Researcher: The target is a DUF3861 domain-containing protein from Acidobacteriaceae: MYQYRITLEGLGALEGSTAVFETENHDDLFVVLGRMAGRLGLSEEETKSFGVGLKLFGEPILKHKDNALLQTMKPAFLEFMKTMKEQIIAQEKAAQEAEAAK

The starting design is a nanobody, numbered sequentially along its chain: QVQLVESGGGLVQAGGSLRLSCAASGSISNFYAIGWYRQAPGKQRELVAAIYKGFPPAYADSVKGRFTLSRDNAKNTVYLQMNSLKPEDTAVYYCNVNYGGEYWGQGTQVTVSS

The predicted pose of the binder on its target:
Amino acid sequence: MYQYRITLEGLGALEGSTAVFETENHDDLFVVLGRMAGRLGLSEEETKSFGVGLKLFGEPILKHKDNALLQTMKPAFLEFMKTMKEQIIAQEKAAQEAEAAK
Amino acid sequence: QVQLVESGGGLVQAGGSLRLSCAASGSISNFYAIGWYRQAPGKQRELVAAIYKGFPPAYADSVKGRFTLSRDNAKNTVYLQMNSLKPEDTAVYYCNVNYGGEYWGQGTQVTVSS
């Protein structure tokens, strides 16, 4: 389990506002963001936002099997994760094969 | 398959310097993570320094300002420059890489005498 401290720091009109909390994940999120980069049709900043959000969103859904609200999302979440992983793995594999051919 | 070759460990007096090297068999510019972990006797393995793809180098608080992680993409080598060494830095240092899977070096001993 990797541990993280998440800091939300307000900018502009919200400057001075801060929320801090701690969370755990089985994944190294920095590695996850690197694997997603350039493979989802998102900008670099959008990839960071999406990847972190996805991992934080998914953990409670997978963990709390008795939570009725979270379980309404689980089938769609699992299908999305499967589709996304297949796309990332295919692009990763193509990149690795191109590197090996040099 | 990524192969890693570590070098540069040894015995040094407190206040001294060492440079660790980790040569990789693949292009290091494509790795999602490359860096160094260490493990002292009776302690858990801990991150020392890493370069994550798309991020500045990261350092453990205990080594910030003393250690510098760098890379030479042409040689596919990552370096850990360790300055102002302390007895507390004594450990086995491991090169670690993520490139679709996680890969570890065999480890190199660093011993800092007081």
């Amino acid at each position: 389990m990797y541990q993280y401290r998440i800091t939300l720091e307000g900018l502009g009109a919200l400057e001075g506002s801060t929320a801090v909390f701690e969370t755990e994940n089985h994944d190294d999120l920095f590695v996850v963001l690197g694997r997603m980069a350039g493979r989802l049709g998102l900008s670099e900043e959008e990839t960071k936002s999406f990847g972190v959000g996805l991992k934080l969103f998914g953990e409670p859904i997978l963990k709390h099997k008795d939570n009725a609200l979270l379980q309404t999302m689980k089938p769609a979440f699992l299908e999305f994760m499967k589709t996304m992983k297949e796309q990332i793995i295919a692009q990763e594999k193509a990149a690795q094969e191109a590197e090996a051919a040099k | 398959q990524v192969q890693l070759v570590e070098s540069g460990g040894g015995l040094v007096q407190a206040g001294g310097s060492l440079r660790l090297s980790c040569a990789a068999s693949g292009s290091i510019s494509n790795f999602y993570a490359i860096g160094w972990y260490r493990q002292a006797p009776g302690k858990q393995r801990e991150l020392v320094a890493a370069i994550y793809k798309g991020f500045p180098p990261a350092y453990a608080d205990s080594v910030k300002g003393r250690f510098t992680l760098s890379r030479d993409n042409a040689k596919n080598t990552v370096y850990l420059q360790m300055n102002s060494l302390k007895p507390e830095d004594t450990a086995v240092y491991y090169c670690n890489v993520n490139y679709g899977g996680e890969y570890w070096g065999q480890g190199t001993q660093v011993t800092v005498s007081s």

How does it sit?

Modeller: Every structure and outcome here is a computed prediction, untested by experiment. In CDR1, the binder's Ser27 and Asn30 hydrogen-bond to the target's Glu99, while Tyr32 lies against a helix at Val31, Gly34 and Arg35. In CDR2, Tyr52 and Phe55 meet a patch around the target's Phe30. In CDR3, Asn98 rests on the target's Val31, and Tyr99 on Gln96.

Researcher: The binder's Tyr32 also hydrogen-bonds to the target's Arg39 and Glu92. Does the substitution Y32K make a better binder?

Modeller: No, it is predicted to be poorer, with no reliable placement on the target. Lysine might suit Glu92, but it lacks the ring and probably brings positive charge near Arg35 and Arg39.

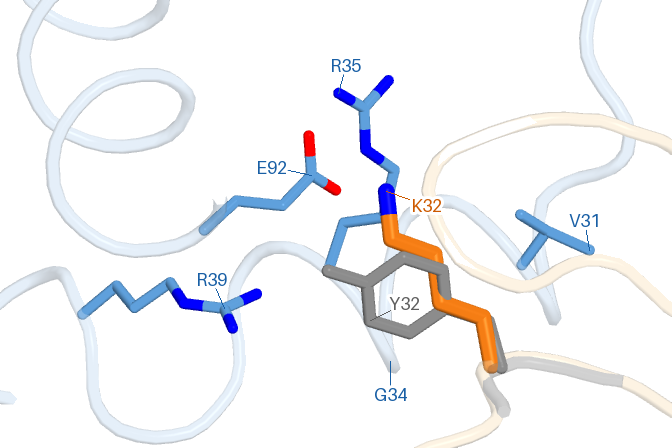
Y32K overlaid on the earlier pose near Val31, Gly34, Arg35, Arg39 and Glu92, with the old side chain gray, the new one orange and target residues blue. The close-ups each come from a single predicted structure, whose polar contacts are dashed; some don't hold up in repeat predictions, and the text doesn't count them.

Researcher: Lys53 in CDR2 only grazes the target's Gly34. With K53R, is binding tightened or loosened?

Modeller: Seemingly neither, in the prediction. Arginine keeps the positive charge and lies near the target's like-charged Arg39, with no evident net cost.

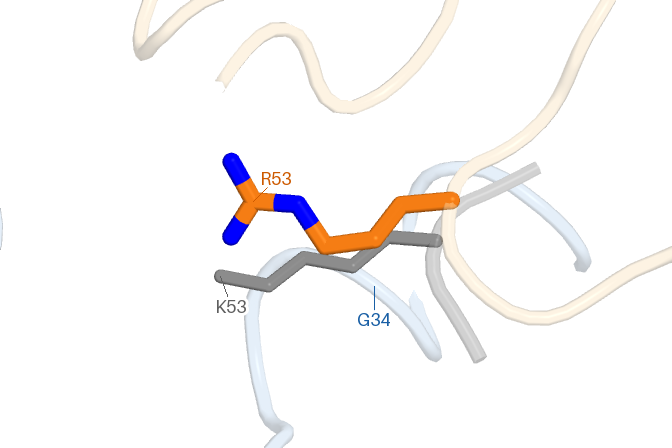
K53R beside the target's Gly34.

Researcher: Ser27 bonds to the target's Glu99 through its backbone. Is binding preserved, improved or reduced following S27H?

Modeller: Improved, as modelled. Histidine packs against Glu99, and its ring probably offers more contact surface than serine. This becomes the current lead.

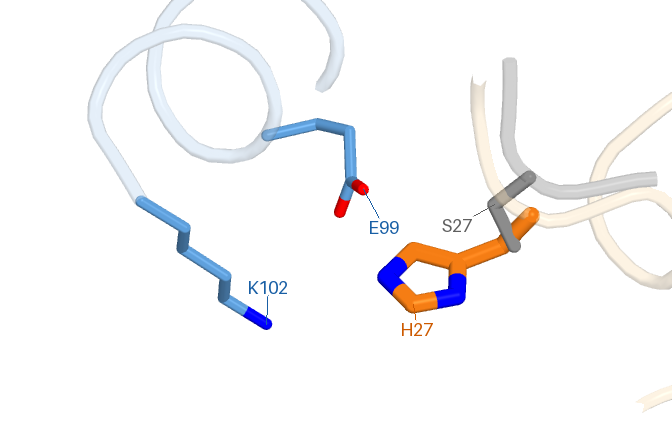
S27H with the target's Glu99 and Lys102.

Researcher: Tyr32 still lies along the target helix, bonded to Arg39 and Glu92. Tell me whether Y32N leaves binding better or worse.

Modeller: Much worse, by prediction, and no convincing pose emerges. Asparagine can hydrogen-bond, but is probably too short to reach those partners.

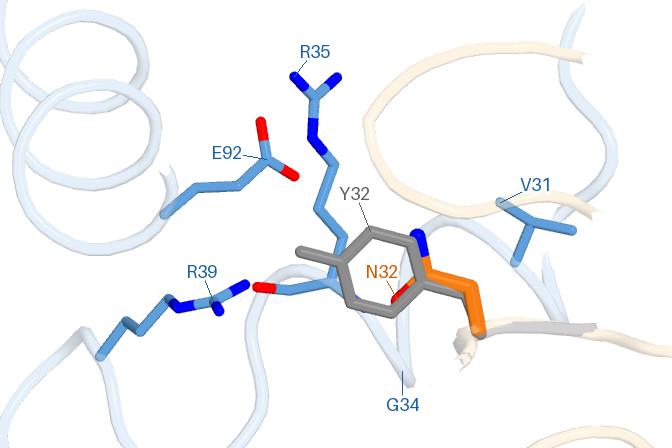
Y32N overlaid on the earlier pose near the target's Arg35, Arg39 and Glu92.

Researcher: Determine whether binding rises when Y32W replaces that same doubly bonded tyrosine.

Modeller: No, predicted binding falls sharply, and the docking is uncertain. Tryptophan is aromatic, but bulkier and without the hydroxyl, so it may fit neither the space nor the polar partners.

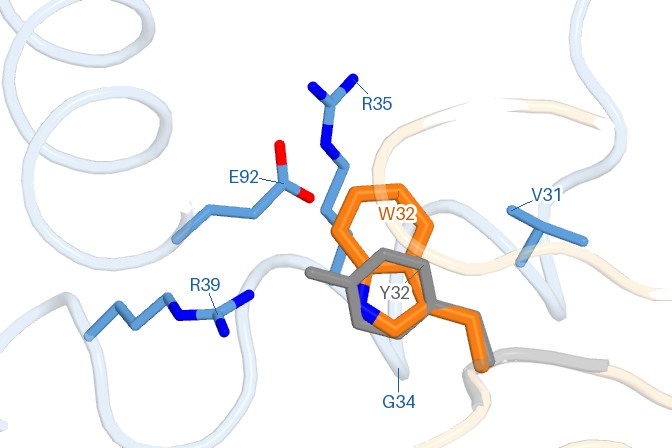
Y32W overlaid on the earlier pose near the target's Gly34, Arg35 and Glu92.

Researcher: Is the Y32R version, with arginine where the tyrosine meets Arg39 and Glu92, a better binder?

Modeller: No, it is expected to be far poorer, with no dependable pose. Any attraction to Glu92 may be outweighed by the target's neighbouring arginines and the loss of the ring.

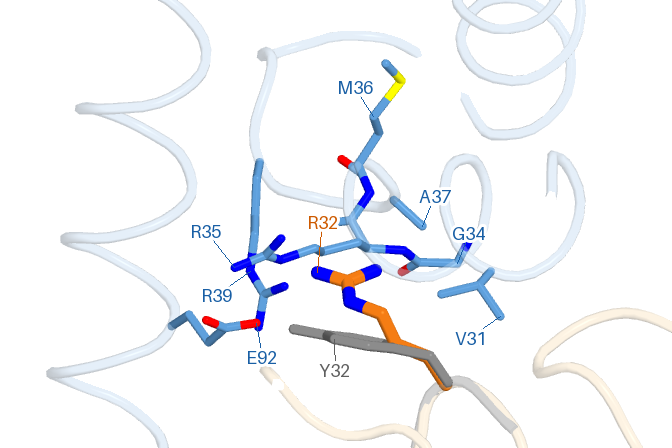
Y32R overlaid on the earlier pose near the target's Arg35, Arg39 and Glu92.

Researcher: Y32F keeps the ring that lies on the helix and removes the hydroxyl. Is binding tightened or loosened?

Modeller: Greatly loosened, by the look of the prediction, which cannot place the binder confidently. Since only the hydroxyl differs, its bonds to Arg39 and Glu92 appear central.

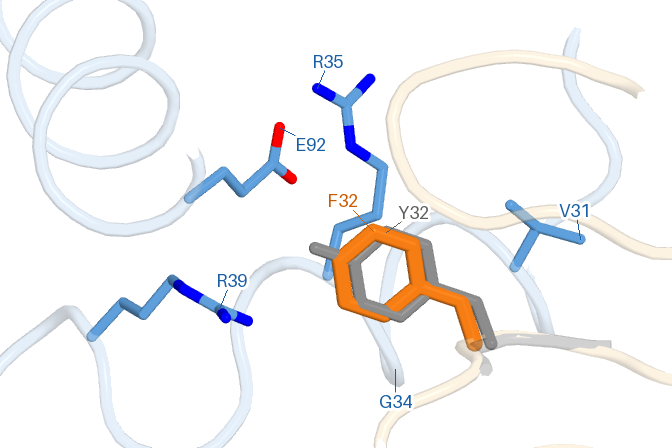
Y32F with the target's Gly34, Arg35, Arg39 and Glu92.

Researcher: Back to Lys53, which brushes the target's Gly34. Is binding preserved, improved or reduced following K53H?

Modeller: Reduced, in the prediction. Histidine settles against Gly34, but the binder's Tyr52 stops packing on the target's Asp28. A rigid ring may disturb its neighbour where flexible lysine and arginine do not.

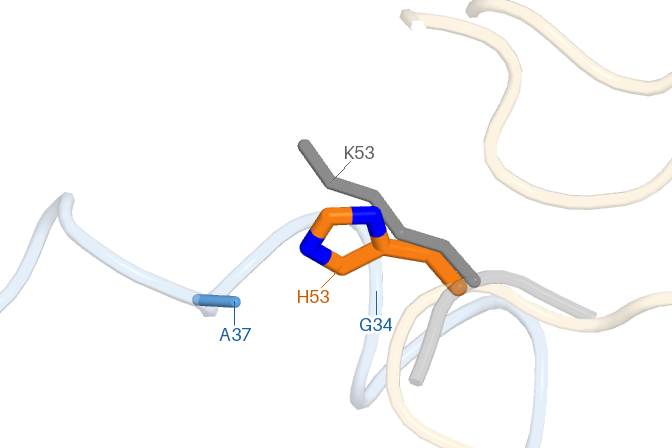
K53H with the target's Gly34 and Ala37.

Researcher: Phe55 rests on the target's Phe30, Leu33 and Lys48. Tell me whether F55I leaves binding better or worse.

Modeller: Far worse, as computed, with no trustworthy pose. Isoleucine is hydrophobic too, but its shorter, branched shape probably cannot cover this patch as a flat ring does.

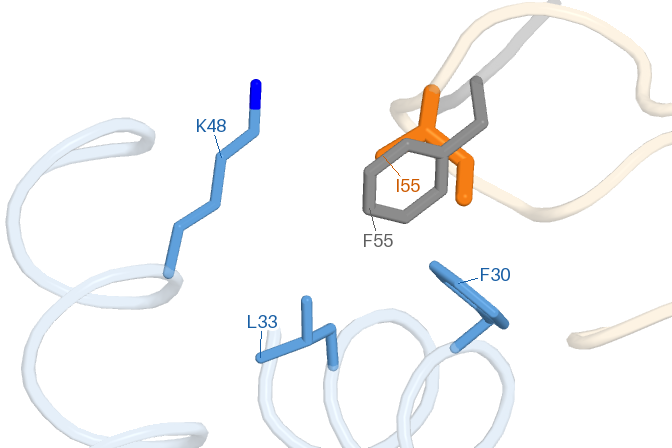
F55I with the target's Phe30, Leu33 and Lys48.

Researcher: The binder's Ala33 makes only slight contact with the target's Val31. Determine whether binding rises after A33H.

Modeller: No, it is predicted to fall steeply, and the pose is unresolved. There may be no room for a ring here, next to Tyr32.

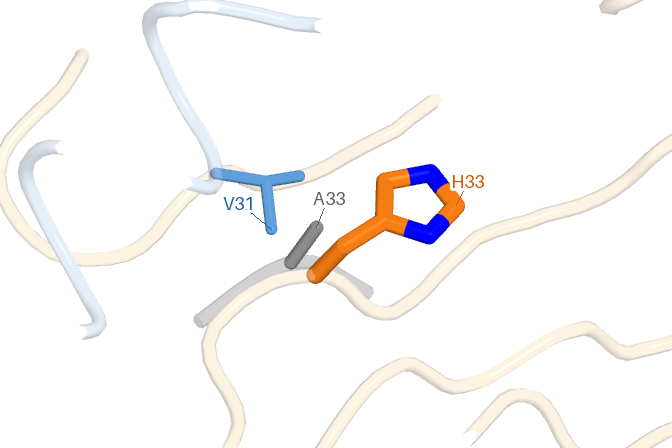
A33H beside the target's Val31.

Researcher: Does Y32L, putting leucine in place of the tyrosine that spans Val31 to Glu92, make a better binder?

Modeller: No, a much poorer one in the prediction, without a settled pose. Leucine offers nonpolar surface but no side-chain hydrogen bonds, which this charged spot seems to need.

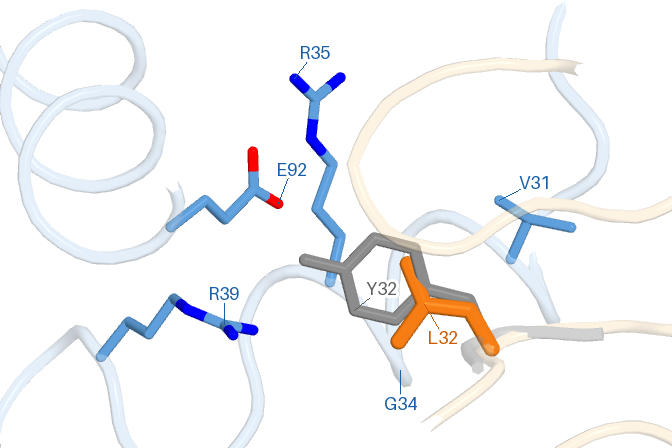
Y32L with the target's Val31, Arg35, Arg39 and Glu92.

Researcher: Gly54 in CDR2 has no consistent contact with the target. With G54Y, is binding tightened or loosened?

Modeller: Markedly tightened, by the look of the model. The tyrosine lies on the target's Gly34 and Ala37, whose small size probably leaves room for a ring. Elsewhere, the binder's framework Tyr37 gains a hydrogen bond to the target's Tyr2, and Phe55 leaves Lys48, suggesting a small shift in seating. The current lead now carries S27H and G54Y.

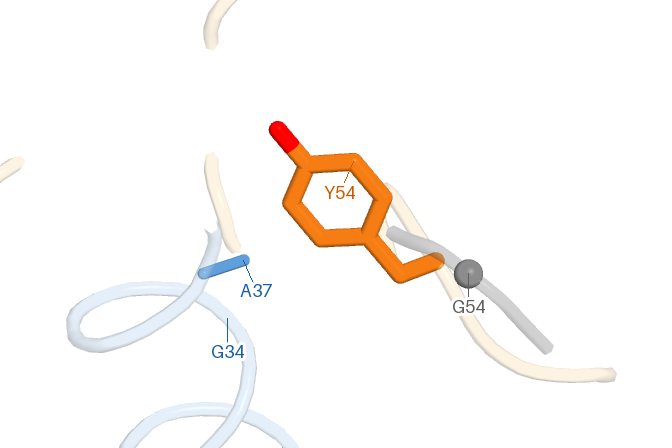
G54Y with the target's Gly34 and Ala37.

Researcher: Tyr99 in CDR3 leans on the target's Gln96. Is binding preserved, improved or reduced following Y99M?

Modeller: Preserved, as predicted. Methionine only skims Glu92 and Gln96, and the binder's His27 loses a hydrogen bond it has with Glu99 in the current lead. Neither seems to matter much, and the lead keeps Tyr99.

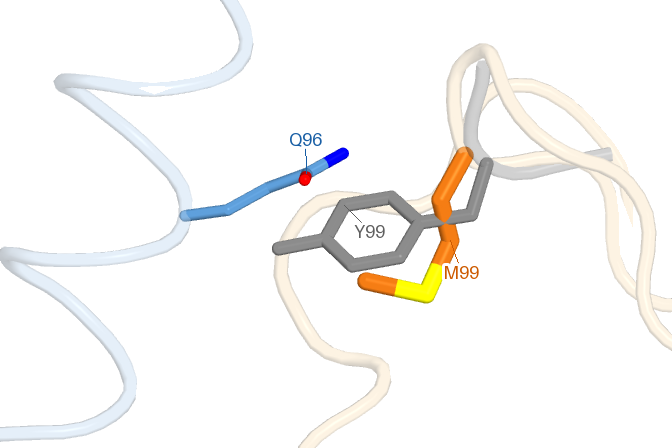
Y99M beside the target's Gln96.

Researcher: Tyr52 hydrogen-bonds to the target's Asp28 and packs against it, Phe30 and Val31. Tell me whether Y52N leaves binding better or worse.

Modeller: Much worse, by prediction, with no credible docking. Asparagine probably lacks both the reach for Asp28 and the surface for the hydrophobic pair.

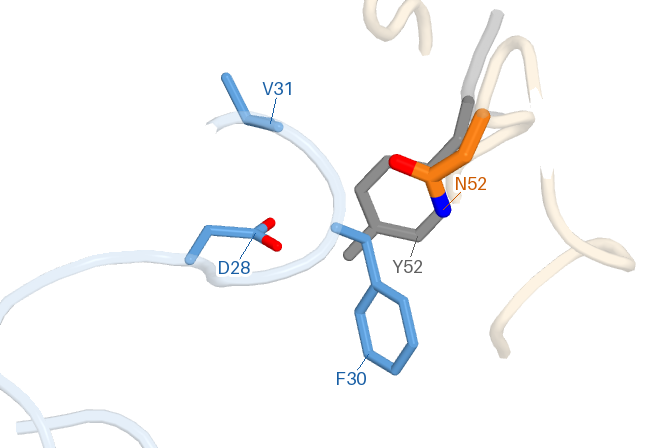
Y52N with the target's Asp28, Phe30 and Val31.

Researcher: Determine whether binding rises after Y52F, which removes that tyrosine's hydroxyl beside Asp28.

Modeller: No, modelled binding falls a long way. The ring still meets Asp28 and Phe30, but the hydrogen bond and the Val31 contact are gone. The hydroxyl probably holds the ring in position as well as binding the acid.

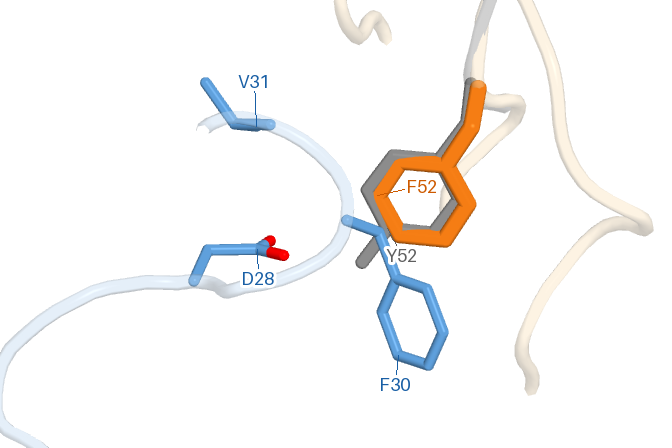
Y52F with the target's Asp28, Phe30 and Val31.

Researcher: In the current lead, Tyr32 packs on Gly34, Arg35 and Glu92 and bonds to Arg39 and Glu92. With Tyr54 present, does Y32W make a better binder?

Modeller: No, it is predicted to be far poorer. Tryptophan keeps that packing, and the binder's Phe55 regains Lys48, but both hydrogen bonds disappear. Packing alone apparently cannot replace them.

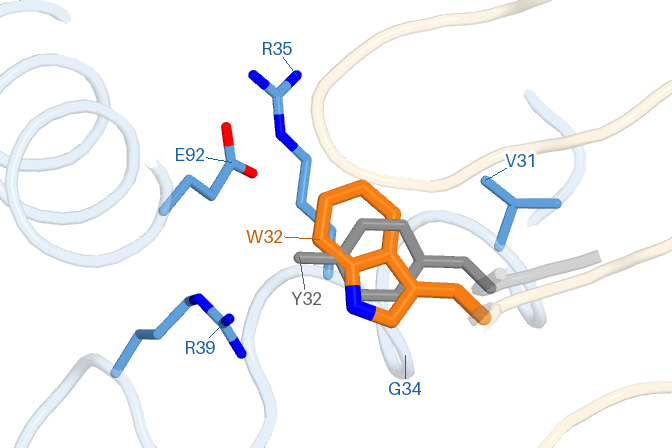
Y32W with the target's Gly34, Arg35, Arg39 and Glu92.

Researcher: Y99S shrinks the side chain resting on the target's Gln96. Is binding tightened or loosened?

Modeller: Seemingly neither, as computed. Serine hardly reaches Gln96, and the binder's His27 loses both its packing and its bond with Glu99. As with methionine, this suggests the ring at 99 contributes little.

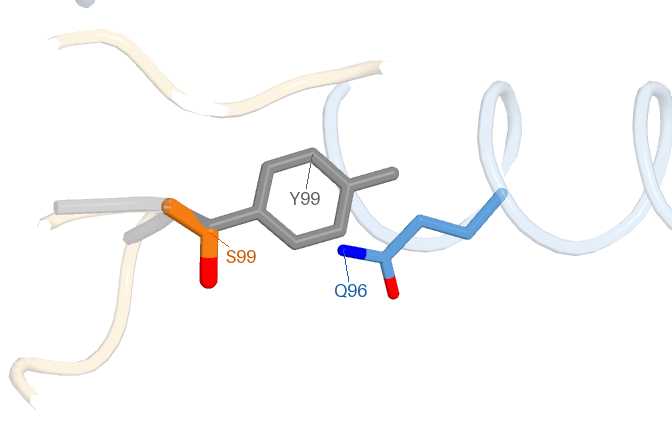
Y99S beside the target's Gln96.

Researcher: Gly101 in CDR3 makes no lasting target contact. Is binding preserved, improved or reduced following G101L?

Modeller: Improved, in the prediction, and the substitution is kept. Leucine makes no lasting contact either, while His27 loses its bond to the target's Glu99 and Tyr54 its contact with Ala37. The contacts do not explain the gain; a less flexible loop is one possibility.

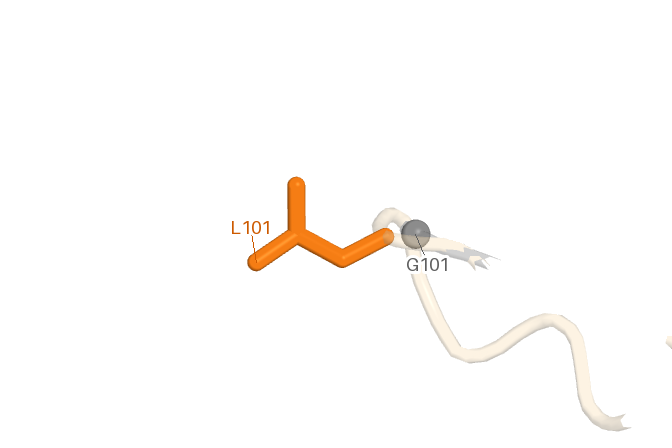
G101L, with no target residue near enough to be drawn.

Researcher: Which design comes out best overall?

Modeller: The one carrying S27H, G54Y and G101L, predicted to bind far better than the start, with a confidently modelled interface: QVQLVESGGGLVQAGGSLRLSCAASGHISNFYAIGWYRQAPGKQRELVAAIYKYFPPAYADSVKGRFTLSRDNAKNTVYLQMNSLKPEDTAVYYCNVNYGLEYWGQGTQVTVSS

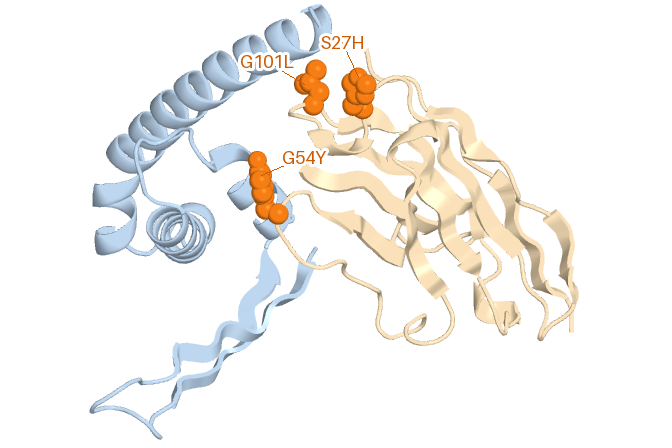
The final complex, with the target pale blue, the binder pale orange and the side chains changed from the start as orange spheres.

Researcher: What does this target want from a binder?

Modeller: The predictions favor tyrosine at binder positions 32 and 52, each combining a ring against the target with hydrogen bonds: to Arg39 and Glu92 from 32, and to Asp28 from 52. They also favor phenylalanine at 55, over Phe30 and Leu33, and tyrosine at 54, over Gly34. The binder's Asn30, Tyr37 and Asn98 add contacts whose importance is untested.

Histidine at 27 and leucine at 101 are favored too, though neither holds a steady target contact in the final design. Position 99 tolerates methionine or serine, and 53 takes lysine or arginine. The predictions argue against histidine at 33 or 53, trading the ring at 55 for isoleucine, and replacing the tyrosine at 32 or 52, even with phenylalanine.